The nanobody in this study covers a largely hydrophobic, helical patch on PTS sugar transporter subunit IIA from Enterococcaceae, a surface edged by loops and charged side chains. All structures and all shifts in binding described here come from computation, not experiment.

Target sequence: MRYILIATHSTFASGINESLKLLIGERPEISVIDAYVDESDFTLKMDEFFSEFNSDDEYVVFTDLFGGSVNQKIFSYKNRYEFHLITGFNLPVILEIILYGNQLSISVVEDIIEKCRKELSLVNIESDDTDEENFI

Starting nanobody: EVQLVESGGGVVQPGGSLRLSCAASGFTLSDYFTAWYRQAAGIERELIASIKADGSTHYVDSVKGRFTISRDNSENTMYLQMNSLRAEDTGLYYCARLQIFGLVKLYWGQGTLVTVSS

Numbering is sequential along each chain and follows no antibody scheme. At the start, the binder's Phe33 in CDR1 rests on target Ile24 and Leu99, while its CDR2 reaches Glu26, Arg27 and the region around Leu99. From CDR3, Ile100, Phe101 and Val104 together cover target Pro92, Leu95, Glu96, Lys115 and Cys116. Every replacement is in the binder, and each candidate is built from, and compared with, the best design so far.

What does Leu98Ile, near the base of CDR3, do to the starting design?

Result: The candidate ranks lower. Binder Leu98 only grazes target Ile24, Leu95 and Leu99, and the isoleucine version cannot be placed reliably on the target. Branching closer to the backbone may disturb the base of the loop, but such light contacts do not settle the cause.

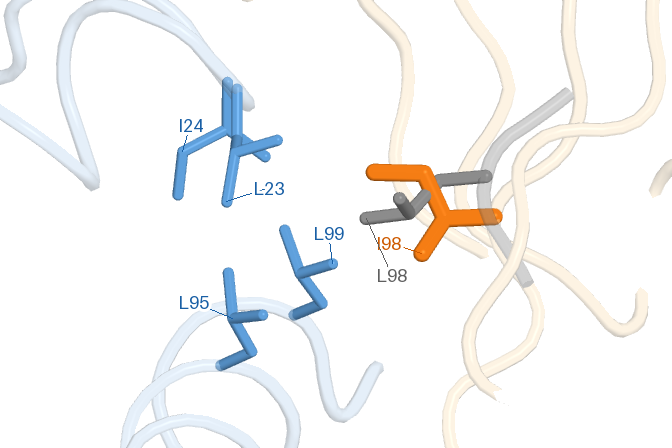
Leu98Ile near target Leu23, Ile24, Leu95 and Leu99, with the old side chain gray, the new one orange and target residues blue. In every panel, a dashed line is a polar contact in that particular model; the description keeps to bonds found in a majority of the models.

How does Phe33Leu in CDR1 fare together with Lys52Phe in CDR2?

Result: The pair is expected to reduce affinity. Phe33 lies against target Ile24 and Leu99, while Lys52 touches Leu99 and hydrogen-bonds to the backbone of target Ile98. Leucine offers less surface, and a phenylalanine side chain cannot make that bond. Either loss could matter, and there is no dependable model of the new complex.

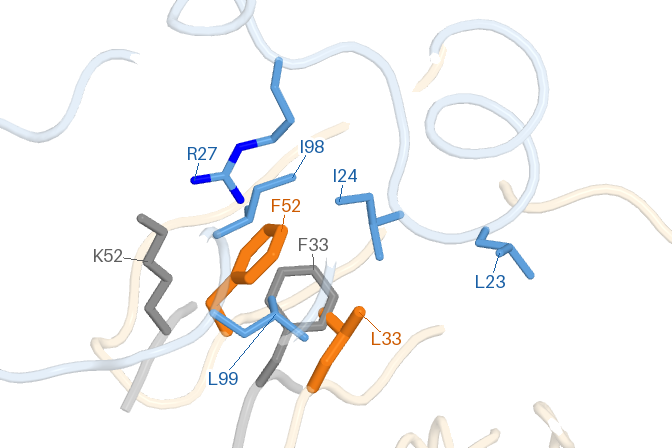
Phe33Leu and Lys52Phe with target Ile24, Arg27, Ile98 and Leu99.

What if Phe33Leu is instead paired with Leu103Val in CDR3?

Result: This combination is predicted to be deleterious, and its placement is uncertain. Leu103 has only a faint contact with target Glu119 to lose. Both candidates carrying Phe33Leu rank lower, which suggests that the aromatic ring is useful, although neither tests that replacement alone.

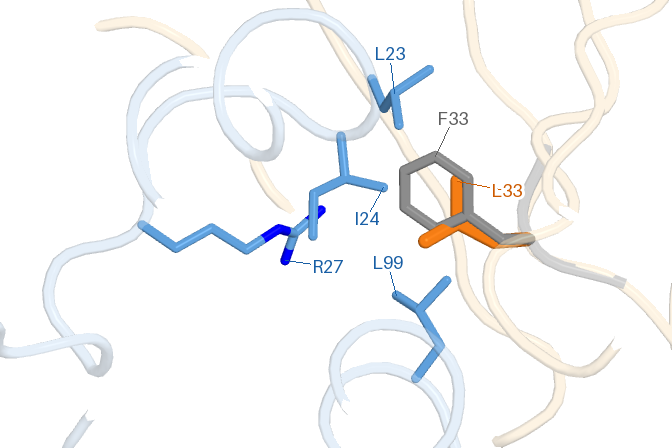
Phe33Leu, laid onto the earlier design's pose, beside target Leu23, Ile24, Arg27 and Leu99.

How does the design respond to Ser50Tyr in CDR2?

Result: It ranks lower, so the starting design stays. The small hydroxyl side chain of Ser50 hydrogen-bonds to target Arg27. Tyrosine carries its hydroxyl at the far end of a bulky ring and probably cannot fit the same space, though no clear binding arrangement emerges to confirm this.

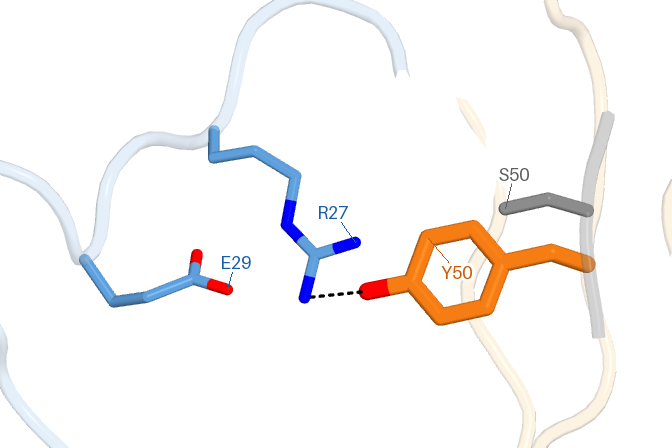
Ser50Tyr beside target Arg27 and Glu29.

What is the effect of Leu103Tyr in CDR3?

Result: The replacement is expected to enhance affinity and is carried forward. Where leucine merely brushes target Glu119, Tyr103 hydrogen-bonds to it through its own backbone and also bonds to target Ser121. Elsewhere, framework Tyr37 gains a hydrogen bond to the backbone of target Leu22. A residue with a polar group seems better suited to this polar rim.

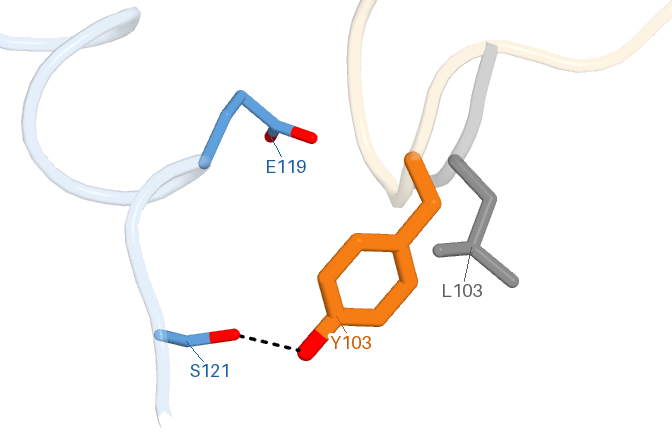
Leu103Tyr with target Glu119 and Ser121.

Next door in CDR3, what follows from Val104Ile?

Result: The candidate ranks higher and becomes the best design so far. Valine sits against target Pro92 and Leu95; isoleucine keeps both contacts and also reaches Leu91. Its one extra carbon plausibly fills spare hydrophobic space while preserving the branched shape.

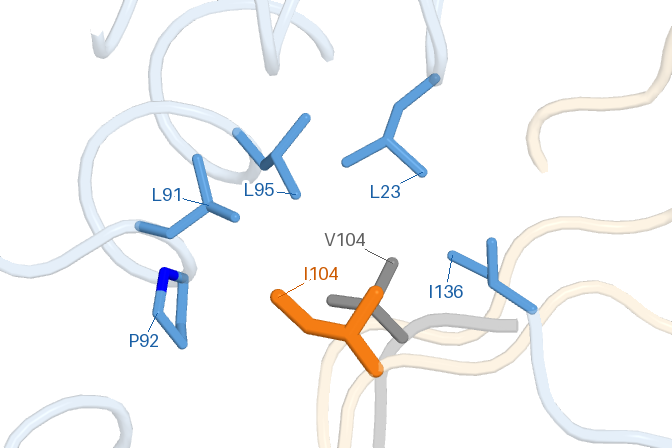
Val104Ile among target Leu23, Leu91, Pro92, Leu95 and Ile136.

How does Tyr107Arg, at the end of CDR3, affect the design?

Result: It is predicted to be strongly damaging and is dropped. Tyrosine's contact with target Asn134 gives way to a salt bridge with Glu133. However, binder Phe101 loses contact with target Glu119, Tyr103 loses its bonds to target Glu119 and Ser121, and binder Lys52 comes near the like-charged target Arg2. These wider costs appear to outweigh the new charge pair.

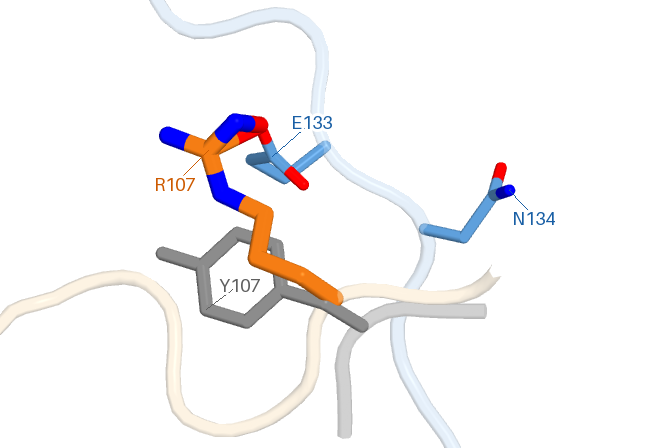
Tyr107Arg beside target Glu133 and Asn134.

What happens when CDR3 takes both Tyr103Pro and Ile104Val?

Result: The candidate ranks far lower, with no reliable placement. Proline lacks the backbone NH and the hydroxyl that Tyr103 can offer target Glu119 and Ser121, and it constrains the loop. Valine reverses the earlier extension toward target Leu91. This comparison cannot divide the cost between them.

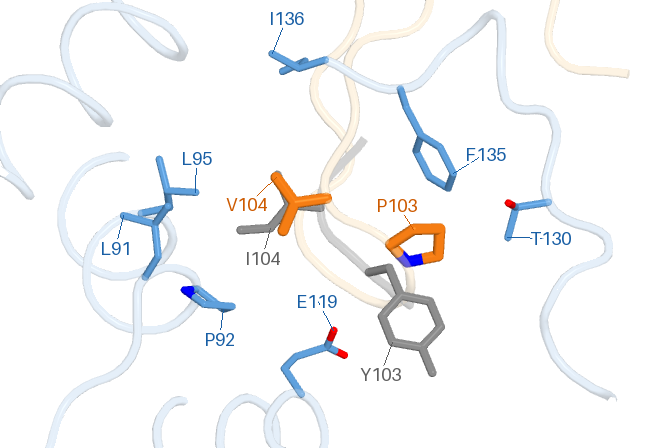
Tyr103Pro and Ile104Val with target Leu91, Pro92, Leu95 and Glu119.

Where does a candidate with Lys105Arg and Tyr107Arg, both in CDR3, stand?

Result: The pair is predicted to be beneficial, and both arginines are kept. Lys105 scarcely meets target Asp129 and Asn134, whereas Arg105 hydrogen-bonds to the Asp129 backbone and leans on Phe135. Position 107 trades its contact with target Asn134 for a salt bridge to Asp131. Arginine plausibly suits this acidic tail of the target, but Tyr107Arg alone ranks far lower, so its effect appears to depend on the residue at 105.

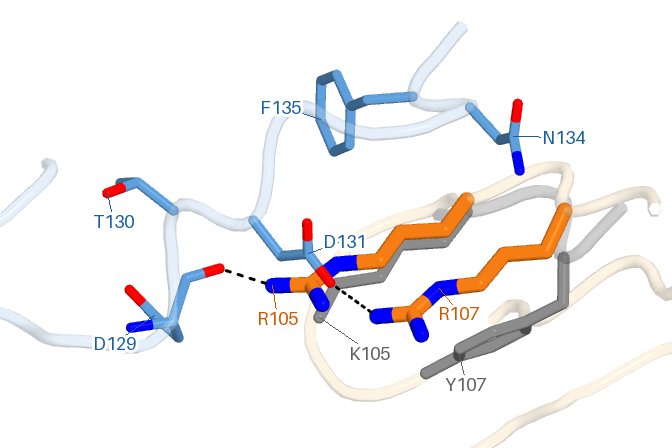
Lys105Arg and Tyr107Arg along target Asp129, Asp131, Asn134 and Phe135.

What does Ile100Arg do within CDR3?

Result: It is expected to reduce affinity sharply. Ile100 nestles against target Pro92, Leu95 and Glu96. Although the glutamate might seem a partner for arginine, the candidate yields no trustworthy complex. A likely reason is that a long, charged side chain fits poorly where a compact hydrophobic one lies against the helix.

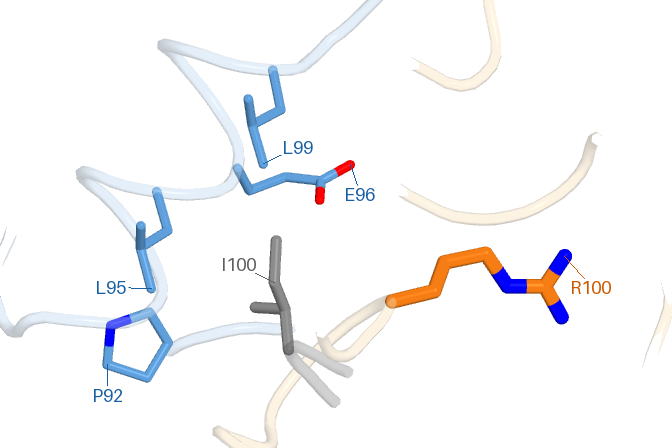
Ile100Arg, laid onto the earlier design's pose, with target Pro92, Leu95, Glu96 and Leu99.

How do the CDR3 replacements Ile104Tyr and Arg105Tyr fare together?

Result: They are predicted to be highly deleterious. Ile104 fits against target Leu91, Pro92 and Leu95, and Arg105 engages target Asp129 and Phe135. The new contacts are uncertain. A ring at 104 may be too large, a ring at 105 may forfeit the hydrogen bond, or both may contribute.

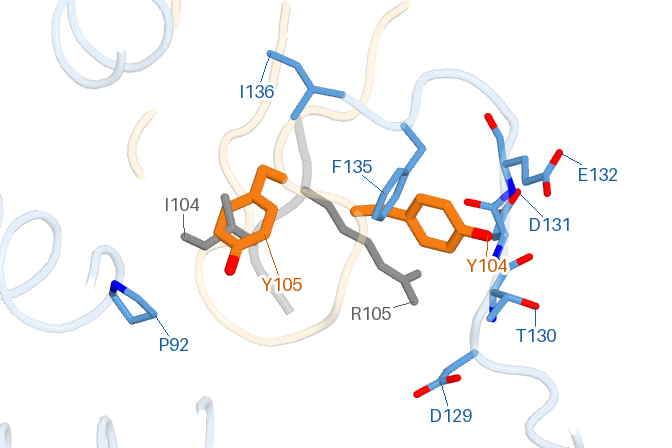
Ile104Tyr and Arg105Tyr, laid onto the earlier design's pose, near target Pro92, Asp129, Phe135 and Ile136.

What comes of combining Phe33Asp in CDR1 with Leu98Phe in CDR3?

Result: This candidate ranks far lower and cannot be positioned with confidence. Aspartate puts a short, charged group where Phe33 covers the nonpolar target Ile24 and Leu99. Phenylalanine adds bulk where binder Leu98 just skims target Leu23, Ile24, Leu95 and Leu99. Lost hydrophobic cover and crowding are both plausible explanations.

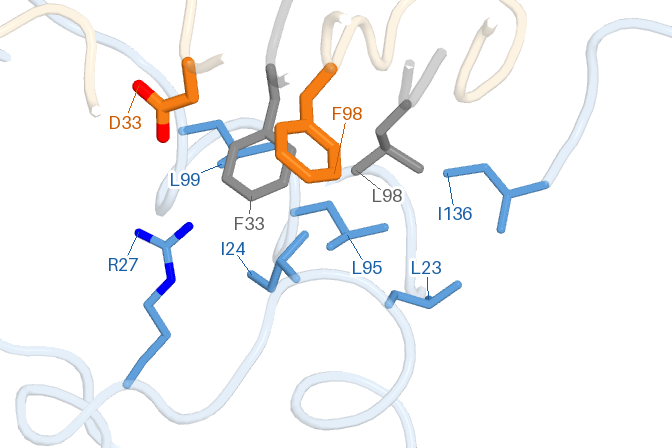
Phe33Asp and Leu98Phe with target Leu23, Ile24, Leu95 and Leu99.

What does Tyr103Pro do by itself?

Result: A large drop in affinity is predicted. In the best design so far, Tyr103 bonds through its backbone to target Glu119 and rests on Asp129. Proline may break that bond or distort CDR3, though its own contacts are unresolved. It is enough to lower the ranking greatly even with Ile104 in place.

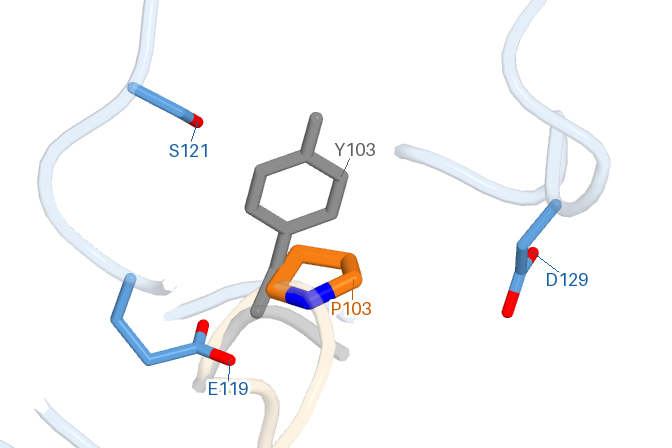
Tyr103Pro near target Glu119, Ser121 and Asp129.

How does Ala53Lys in CDR2 perform alongside Gly102Pro in CDR3?

Result: The combination is predicted to be advantageous, and both replacements are carried forward. Neither alanine nor lysine at 53 makes a lasting target contact. Gly102 bonds through its backbone to target Glu119, which Pro102 only grazes. The Tyr103 bond to Glu119 also goes, as do the Arg105 bond to target Asp129 and the Arg107 salt bridge to target Asp131. The contacts do not explain the gain. Proline might steady the loop, but neither replacement is tested alone.

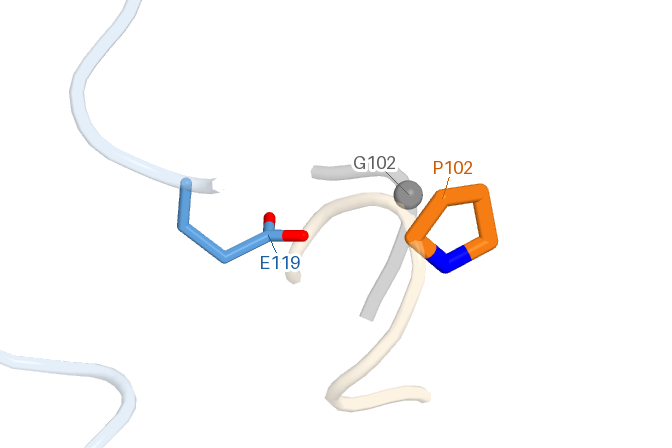
Gly102Pro beside target Glu119.

What is the outcome of Ser56Thr in CDR2?

Result: It is predicted to be neutral, and serine stays. Neither side chain keeps steady contact with the target, so the added methyl group probably has little to gain or disturb.

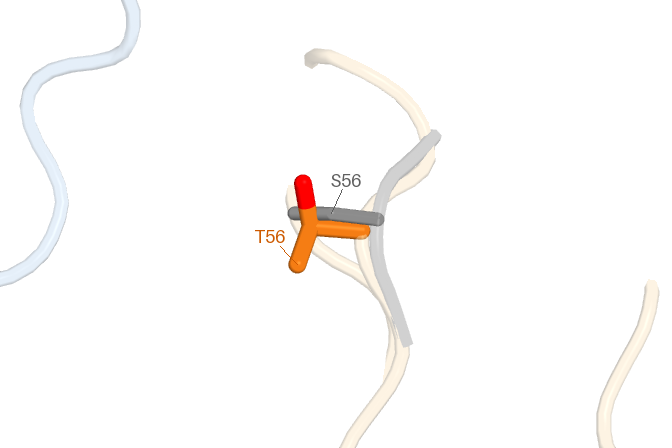
Ser56Thr, with no target residue close enough to be drawn.

How does Ile104Tyr fare when its CDR3 partner is Arg107Thr?

Result: The candidate ranks far lower and is set aside, with no convincing binding arrangement. Arg107 by now only brushes target Asn134, whereas Ile104 sits against target Leu91, Pro92 and Leu95. Both candidates containing Tyr104 fall steeply, which points toward crowding there, although each carries a second replacement.

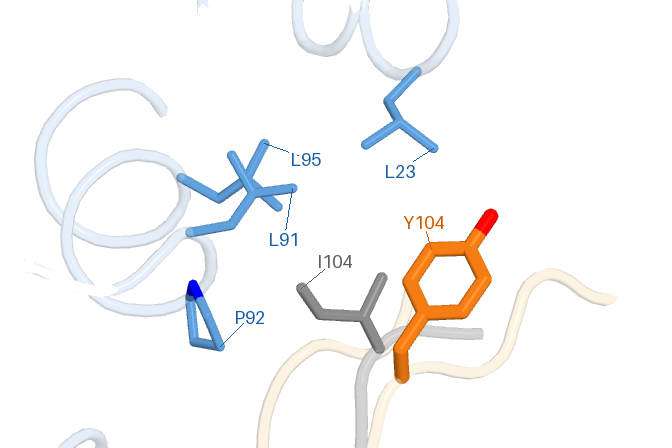
Ile104Tyr with target Leu23, Leu91, Pro92 and Leu95.

The best design overall carries Ala53Lys, Gly102Pro, Leu103Tyr, Val104Ile, Lys105Arg and Tyr107Arg. It ranks far higher than the start, and its interface is predicted with moderate confidence.

Final sequence: EVQLVESGGGVVQPGGSLRLSCAASGFTLSDYFTAWYRQAAGIERELIASIKKDGSTHYVDSVKGRFTISRDNSENTMYLQMNSLRAEDTGLYYCARLQIFPYIRLRWGQGTLVTVSS

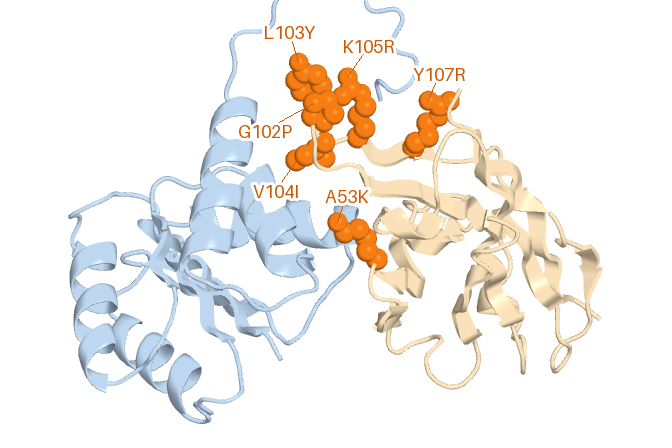
The whole final complex, with the target pale blue, the binder pale orange and side chains that differ from the start as orange spheres.

Against this target, the predictions favor a closely fitted hydrophobic center. Binder Phe33 supplies a ring over target Ile24 and Leu99, Ile100 and Ile104 place branched side chains on the target helix around Pro92 and Leu95, and Phe101 spans target Glu96, Lys115, Cys116 and Glu119. Binder Leu47, Lys52 and Leu106 extend the cover to target Ile24, Leu99 and Ile136, respectively.

Around that center, the favored design uses polar groups of suitable reach: Tyr37 and His58 bond to the target backbone, and a small Ser50 meets target Arg27. The predictions also favor tyrosine at 103 and the two arginines together, with Arg105 on target Phe135, although the polar bonds these residues first make do not persist. Pro102 is supported only in combination with Lys53.

The predictions argue against isoleucine at 98, tyrosine at 50, arginine at 100, proline at 103, and Arg107 without Arg105. With less certainty, because the evidence comes from paired replacements, they also discourage giving up the ring at 33 or introducing one at 104.